Substitutions in a minibinder against a Leuconostoc MPN domain-containing protein

The binder covers a largely helical surface of an MPN domain-containing protein from Leuconostoc, where nonpolar side chains lie among arginines and glutamines, with loops at the edges. The binder itself has 84 residues and meets this surface with its first two helices and their neighboring loops. Every structure and binding outcome here is a computed prediction, with no measurement behind it.

Target sequence: MVKEKVEKFYNVLGYTEEKDIHTFQRYFPNNYNLNELTNDIVEDFLSHNPIANEALLLGIEIGRHVAHQRRPQLLNAKYSAEIGRFAQQQIGNLMQEQLSVALLDTQLNVIGWEVVFVGTLSQVQASPREIFQRVLKANAFGFMIAHNHPSGNIMPSNADITFSQRLATIGHQMDLRLFDSFVVTQNEYWSMSENQQLKKVI

Starting binder sequence: GELSMPEDEFFDALLPFLIEFNRIYDRAGRPPRHFELMRRFALALLERPEGDFDDAAAEEATREVRALNPELGDLFQSFLDQIR

Predicted starting complex, target first:
């Protein structure tokens, strides 16, 4: 658990009081991903324990860079196996369902990968609004989605299929193609496109 | 595991608007700038804060679209009036 590692982080630095952990949870209650912190939020968080909290944010940044070094030099959506394995590496072992969006350029290169929603052990509520906000803000040519099943069951539910197909329909109206939808677990990936479950929108 | 889509009255209204936009756009011969302006309009609406609507960006996009195609501009304005 990220919470246990954060607790250990403060304990290693000699901060055994709960106030540092409670402060961390107050600033980051719903998300392990710290990528989108504003400068004002960062400065306020740092003020509570400047040395420890700066070290924590730097450690997270270093870990983020290490994780990025493990992905292929060219990640291209034309090759569903590359995207599926990348998604598997990013979210396949998580104990909470997450939905991520891959943002694509005109050559189908992945120009961005973002966690959009974090759910429970068994479901994630995902609004098309937040997905299309990211796709439009990035001026992406198209997109893909991926989510994990903590249960280890690789097969999508009917709800997973319906959700992805609805995104494809909505995206089509904005000339934003959903190129694929993935389910991932620790050991494998499933591609909606490879399994011929993603109907073309005319 | 499953994905679920919460109800969103704004987004449910957005889809019929986009469908009608595309019908007018197709009749107009698919001019390139109208699609670009439609994307800017959609983004401005999708990024509005909960409970607040930032009309300035949407109204600017509506004026630009109306200058190119009055029917699309009227559609954009009608949608703004509907969701206000």
């Amino acid at each position: 658990m990220v919470k246990e590692k954060v607790e250990k982080f403060y304990n290693v630095l000699g901060y055994t009081e709960e106030k540092d952990i409670h402060t961390f949870q107050r600033y980051f209650p719903n998300n392990y991903n710290l990528n989108e912190l504003t400068n004002d939020i960062v400065e306020d968080f740092l003020s509570h324990n400047p040395i420890a909290n700066e070290a924590l944010l730097l450690g997270i940044e270093i870990g983020r860079h290490v994780a990025h070094q493990r992905r292929p030099q060219l990640l291209n959506a034309k090759y569903s196996a590359e995207i599926g394995r990348f998604a598997q590496q990013q979210i396949g072992n998580l104990m909470q369902e997450q939905l991520s969006v891959a943002l694509l350029d005109t050559q189908l290169n992945v120009i961005g990968w973002e966690v959009v929603f974090v759910g429970t052990l068994s479901q994630v509520q995902a609004s098309p609004r937040e997905i299309f906000q990211r796709v439009l803000k990035a001026n992406a040519f198209g997109f893909m989605i991926a989510h994990n099943h903590p249960s280890g069951n690789i097969m999508p539910s009917n709800a997973d299929i319906t959700f992805s197909q609805r995104l494809a329909t909505i995206g089509h109206q904005m000339d934003l193609r959903l190129f694929d939808s993935f389910v991932v677990t620790q050991n494998e990936y499933w591609s909606m496109s490879e399994n011929q479950q993603l109907k073309k929108v005319i | 595991g499953e994905l679920s889509m919460p109800e969103d009255e704004f987004f449910d209204a957005l889809l019929p608007f986009l469908i009608e936009f595309n019908r007018i756009y197709d009749r107009a011969g698919r001019p390139p700038r109208h699609f670009e302006l439609m994307r800017r309009f959609a983004l401005a609406l999708l990024e509005r804060p909960e409970g607040d609507f930032d009309d300035a960006a949407a109204e600017e996009a509506t004026r630009e679209v109306r200058a190119l195609n009055p029917e699309l501009g009227d559609l954009f304005q009608s949608f703004l009036d509907q969701i206000r």

Each variant is made from, and compared with, the working design: the best-ranked binder up to that point.

1. Is the variant with Met5→Ile, Leu45→Lys and Arg48→Glu predicted to bind more tightly than the starting binder? No, predicted binding is far weaker, and the start remains the working design. Binder Met5, in the N-terminal loop, rests against target Pro128, Phe163 and Arg166. Leu45 in the second helix grazes target Arg129, and Arg48 in the following loop puts a like charge near it. Reversing that charge looks helpful on paper, but the variant cannot be placed reliably on the target, so no contact identifies the damaging substitution.

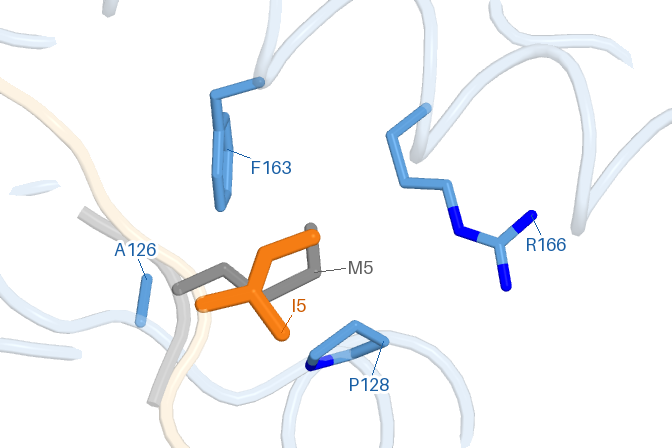
Met5→Ile near target Ala126, Pro128, Phe163 and Arg166, with the old side chain gray, the new one orange and target residues blue. Each close-up shows one of several predicted models, with close polar atoms joined by dashes; the description keeps to bonds found in a majority of the models.

2. Does modelled binding go up, go down or stay flat after Asp8→Tyr and Arg39→Tyr? It goes down, and neither is kept. Binder Asp8, in the first helix, only brushes target Ser127. Arg39, in the second, lies against target Leu136 and Leu176 and hydrogen-bonds to the backbone of Met174 and Asp175. A rigid aromatic ring may fit poorly where that flexible side chain reaches, though the variant has no dependable pose and either substitution could be responsible.

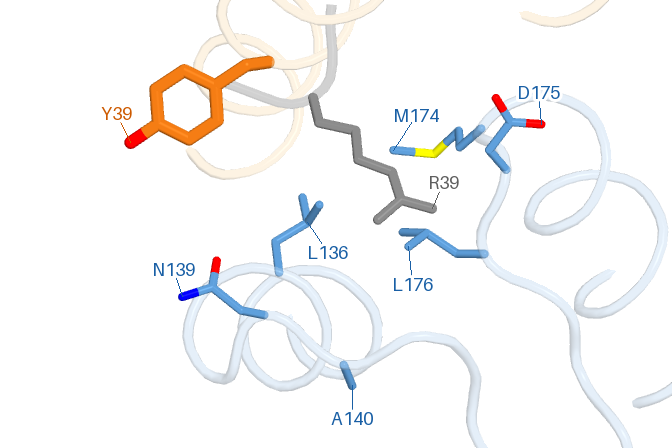
Arg39→Tyr near target Leu136, Met174, Asp175 and Leu176.

3. Would Pro6→Leu be expected to raise or lower binding? Raise it, most likely, and Leu6 enters the working design. Proline in this binder loop contacts target Ser127, whereas leucine lies along Gln125, Ala126 and Ser127 and forms a backbone-to-backbone hydrogen bond with Ala126. Binder Glu7 also gains a hydrogen bond to target Ser127, while some packing is lost elsewhere. Proline restricts the backbone and has no amide hydrogen, so replacing it plausibly lets the loop settle against the target.

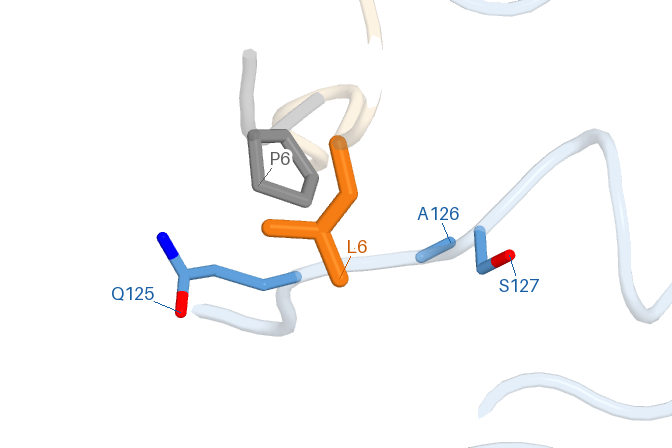
Pro6→Leu beside target Gln125, Ala126 and Ser127.

4. Do Leu6→Tyr and Glu47→Leu tighten predicted binding? No, it is essentially unchanged, and the working design stands. Binder Tyr6 keeps the backbone bond to target Ala126 and the contact with Ser127, but packs less widely than leucine. In the loop after the second helix, Glu47 leans on target Lys137, while Leu47 only skims Gln133 and Lys137. Neither new side chain appears to find extra surface to cover.

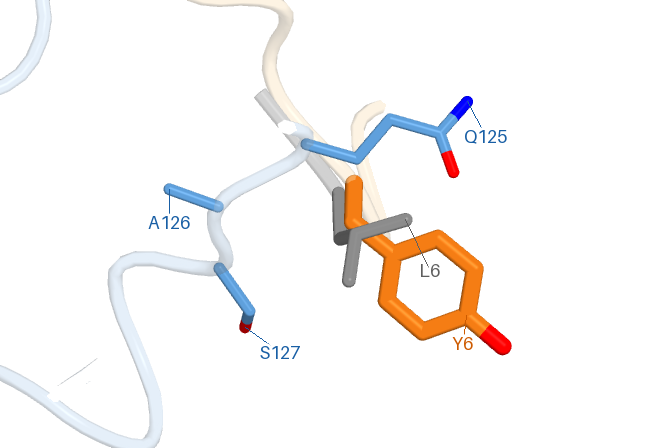
Leu6→Tyr beside target Gln125, Ala126 and Ser127.

5. Is computed binding up, down or flat after Leu46→Val? Flat, so the working design is unchanged. At the end of the binder's second helix, either residue sits against target Arg129, Phe132 and Gln133 and hydrogen-bonds through its backbone to Arg129 and Gln133. The smaller side chain seems sufficient, and a new hydrogen bond from binder Arg39 to target Asn139 brings no evident advantage.

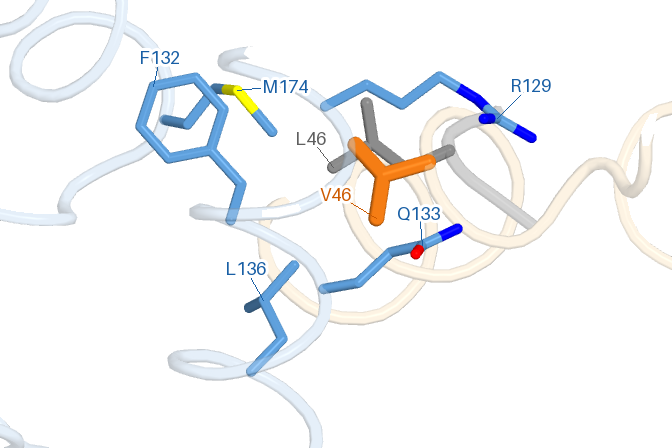
Leu46→Val near target Arg129, Phe132 and Gln133.

6. Should Ala42→Val raise or lower predicted binding? It most likely raises it, and Val42 is carried forward. Alanine, in the binder's second helix, scarcely reaches target Leu136 and Met174, while valine nestles against both. Contacts also rearrange near the binder's N-terminus, but the simplest reading is that the added methyl groups fill a gap and bury more nonpolar surface.

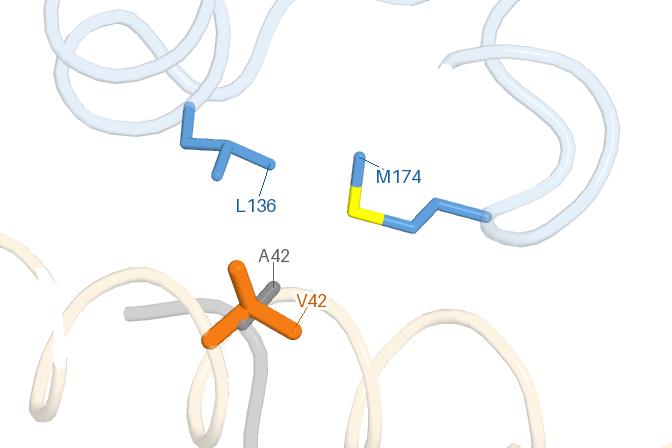
Ala42→Val facing target Leu136 and Met174.

7. Is the variant with Leu46→Val, Glu47→Ser and Asp52→Gly modelled to bind more tightly? Yes, and all three join the working design. Binder Val46 stays against target Arg129 and Gln133 but leaves Phe132, and its backbone bond moves from Arg129 to Gln133. In the following loop, Ser47 makes a backbone hydrogen bond to target Gln133, which glutamate only grazes, and Gly52 just reaches target Arg129, where aspartate has no steady contact. Smaller residues may help this loop approach the target. Val46 alone is neutral in an earlier background, which points toward the loop substitutions or the combination without singling out any one.

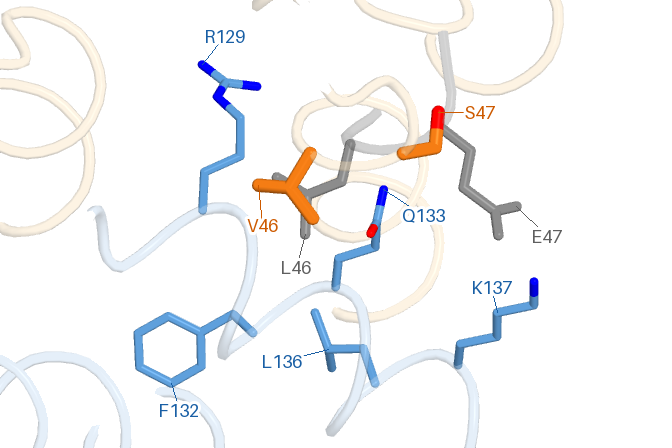
Leu46→Val and Glu47→Ser near target Arg129, Phe132, Gln133, Leu136 and Lys137.

8. Up, down or flat: where does predicted binding go with Ile19→Tyr? It stays flat, and Ile19 remains. Both side chains reach from the binder's first helix to target Gln173. Despite some added packing elsewhere, the larger ring finds no new partner, which may be why it adds nothing.

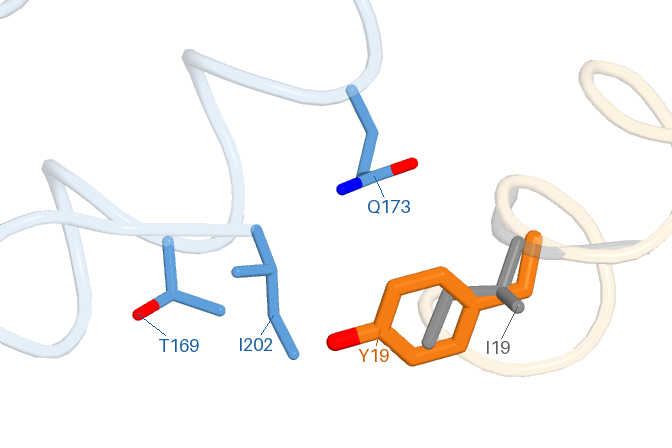
Ile19→Tyr near target Thr169, Gln173 and Ile202.

9. Would Ser4→Thr with Leu18→Ala be expected to raise or lower binding? Lower it, most likely, so both are set aside. In the binder's N-terminal loop, Thr4 preserves serine's backbone bonds to target Val124 and Ala126 and adds a hydrogen bond to Gln123. In the first helix, Ala18 still touches target Gln173 but loses leucine's contact with Met174. That lost nonpolar packing is the likelier cause, although the two substitutions are not tested separately.

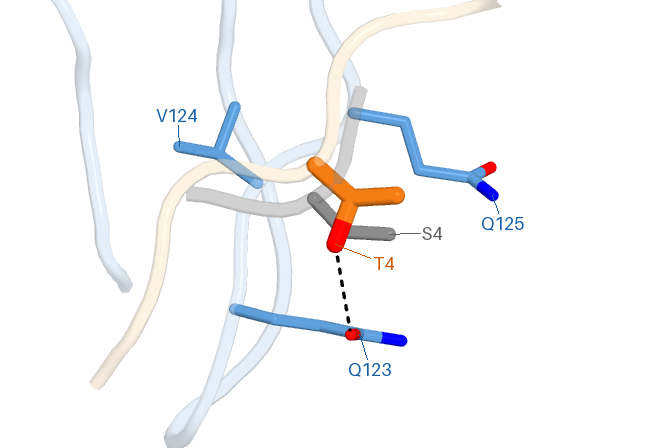
Ser4→Thr beside target Gln123, Val124 and Gln125.

10. Does Ser47→Gln give tighter computed binding? No, it is much the same, and Ser47 stays. Either residue in this binder loop hydrogen-bonds to target Gln133 through its backbone, so a longer side chain presumably has little to contribute.

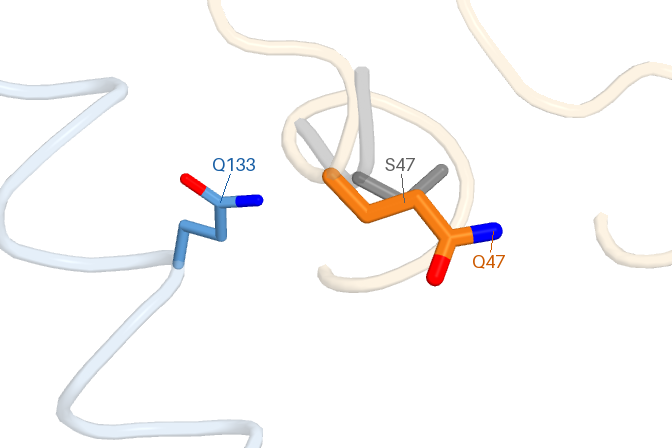
Ser47→Gln beside target Gln133.

11. Does modelled binding rise, fall or hold level after Gly1→Ser? It holds level, and Gly1 is retained. Glycine at the binder's tip makes backbone hydrogen bonds with target Ser122 and His149, whereas serine simply rests on His149. The even trade suggests that those terminal bonds carry little weight.

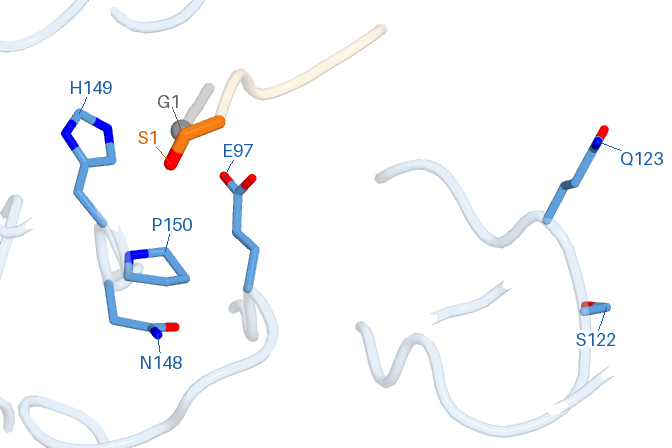
Gly1→Ser near target Glu97, Ser122 and His149.

12. Is Ile19→Val predicted to raise or lower binding? Probably neither, and the working design keeps isoleucine. The shorter valine draws back until it hardly meets target Gln173. Since tyrosine is also neutral here, binder position 19 appears tolerant of both larger and smaller side chains.

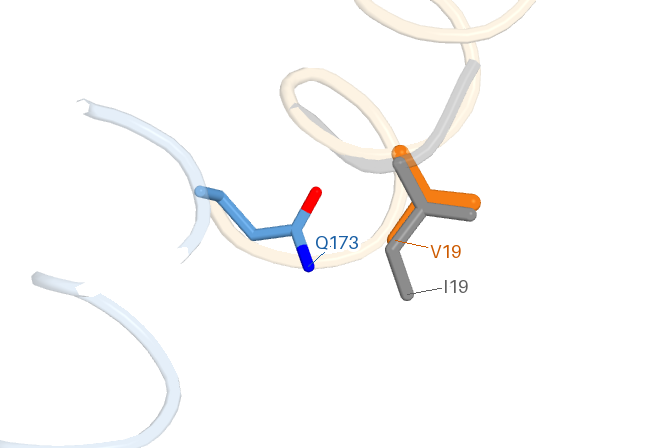
Ile19→Val beside target Gln173.

13. Is the Leu18→Pro variant expected to bind more tightly? No, predicted binding is far weaker, and Leu18 stays. Like alanine, proline keeps contact with target Gln173 and loses Met174. Binder Arg39 also loses its bond to the backbone of target Asp175. Proline cannot donate the backbone hydrogen bond that a helix relies on, so strain in the first helix, on top of the lost packing, could explain the larger fall.

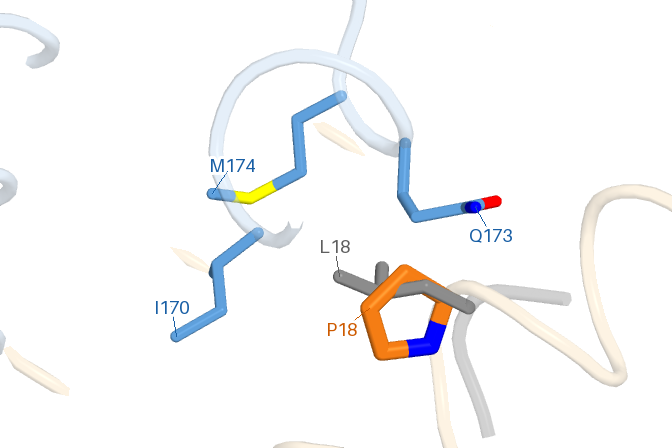
Leu18→Pro near target Ile170, Gln173 and Met174.

14. Is predicted binding up, down or flat with Glu2→Tyr, Leu6→His and Phe11→Tyr? Flat, and none is adopted. In the binder's N-terminal loop, Tyr2 exchanges backbone bonds with target Glu97, Ser122 and Val124 for a hydrogen bond to Gln123 and packing against Gln123 and Ala159. His6 still touches target Gln125 but lacks the bond to Ala126. In the first helix, Tyr11 stays on target Pro128 and Arg129, trades Phe132 for Ile170 and bonds to the Arg129 backbone. Binder Asp8 also gains a salt bridge with target Arg166, so gains and losses may cancel.

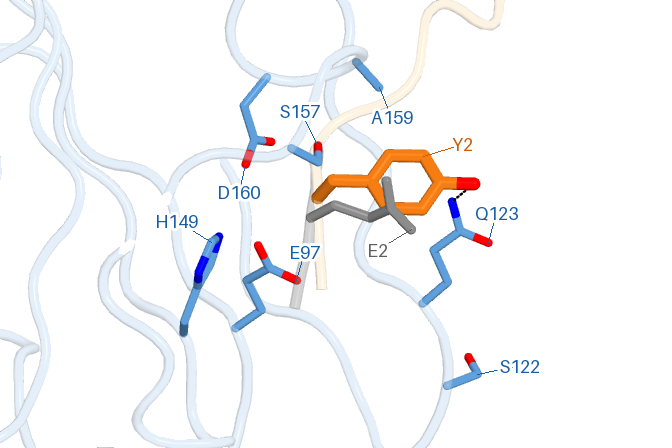
Glu2→Tyr near target Glu97, Ser122, Gln123 and Ala159.

15. Would Leu3→Phe with Arg39→Lys be expected to raise or lower binding? Raise it, most likely, and both enter the working design. Binder Leu3 sits among target Leu99, Val124, His147, Asp160 and Phe163, whereas Phe3 lies against Arg129, and neighboring binder Glu2 loses its backbone bonds to the target. Lys39 keeps arginine's packing against target Leu136 and Leu176 without its hydrogen bonds. Meanwhile, binder Asp8 gains a salt bridge and a backbone bond to target Arg166, and binder Val46 a backbone bond to target Arg129. These gains may outweigh the losses, but the contacts do not fully explain the result or credit either substitution alone.

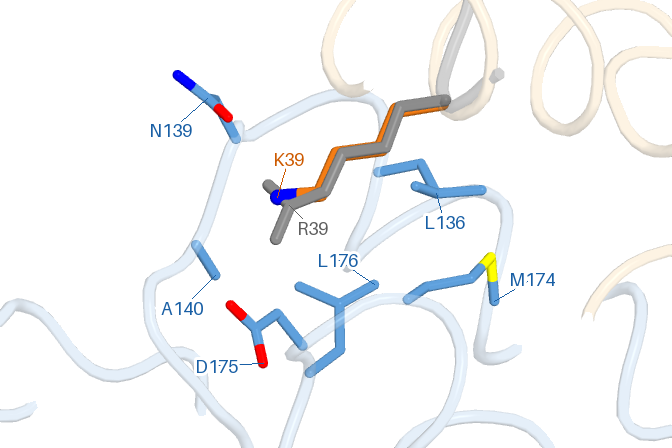
Arg39→Lys near target Leu136, Met174, Asp175 and Leu176.

16. Do Phe3→Trp, Arg48→Glu and Pro49→Gln make modelled binding tighter? No, it is far weaker, and none is kept. The binder shifts on the target, with Trp3 leaving target Arg129 for extensive contacts around Glu97, Val124, His147 and Phe163. In the loop after the second helix, Glu48 loses arginine's backbone bonds to target Arg129 and Gln133 and sits near the like charge of Glu130, while Gln49 loses proline's faint touch on Arg129. The backbone bonds just gained by binder Asp8 and Val46 also vanish. Repulsion, displacement by the bulky tryptophan or an altered loop shape could each contribute.

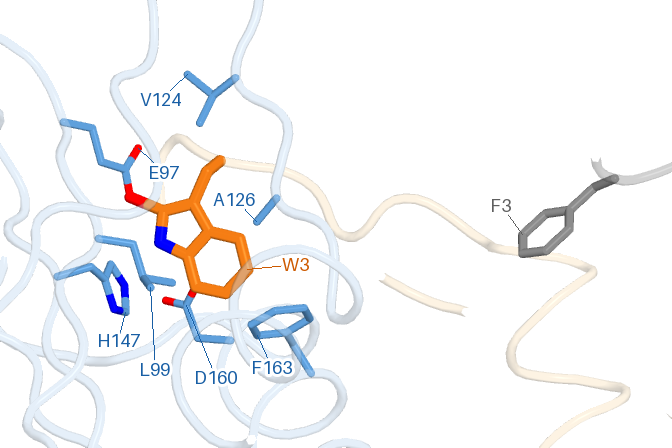
Phe3→Trp near target Glu97, Val124, His147 and Phe163, with the old binder laid onto the new pose.

The best design overall is variant 15, which ranks far above the start in predicted binding and has a confidently modelled interface. It carries Leu3→Phe, Pro6→Leu, Arg39→Lys, Ala42→Val, Leu46→Val, Glu47→Ser and Asp52→Gly.

Final binder sequence: GEFSMLEDEFFDALLPFLIEFNRIYDRAGRPPRHFELMKRFVLALVSRPEGGFDDAAAEEATREVRALNPELGDLFQSFLDQIR

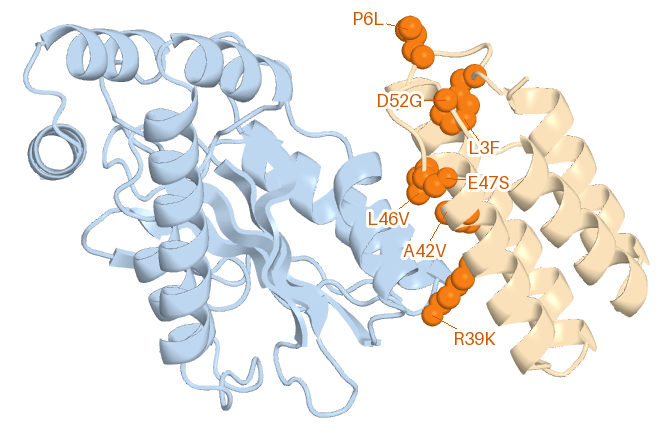
The whole final complex, with the target pale blue, the binder pale orange and side chains that differ from the start shown as orange spheres.

What does this target want from a binder? The predictions favor nonpolar cover over target Leu136 and Met174. Valine at binder position 42 has the most direct support, with leucine at 18 also implicated and Phe35, Met38 and Leu43 completing the patch. Position 39 is suited by a long, flexible side chain such as lysine or arginine, and position 11 by an aromatic ring against target Pro128 and Arg129.

Around that patch, the favored model pairs acidic residues with the target's arginines: binder Glu7 with Arg129, and binder Asp8 and Asp12 with Arg166. Binder Asn22 hydrogen-bonds to target Gln173, and the binder backbone at positions 45, 46, 48 and 52 engages target Arg129 or Gln133. Val46, Ser47 and Gly52 are favored as a group, as is Phe3 together with Lys39, while positions 1, 19 and 47 tolerate some variety.

The predictions argue against proline at binder positions 6 and 18. Less certainly, because these appear only in combinations, they disfavor alanine at 18, tyrosine at 39, tryptophan at 3 and glutamate at 48, where a negative charge can end up beside target Glu130.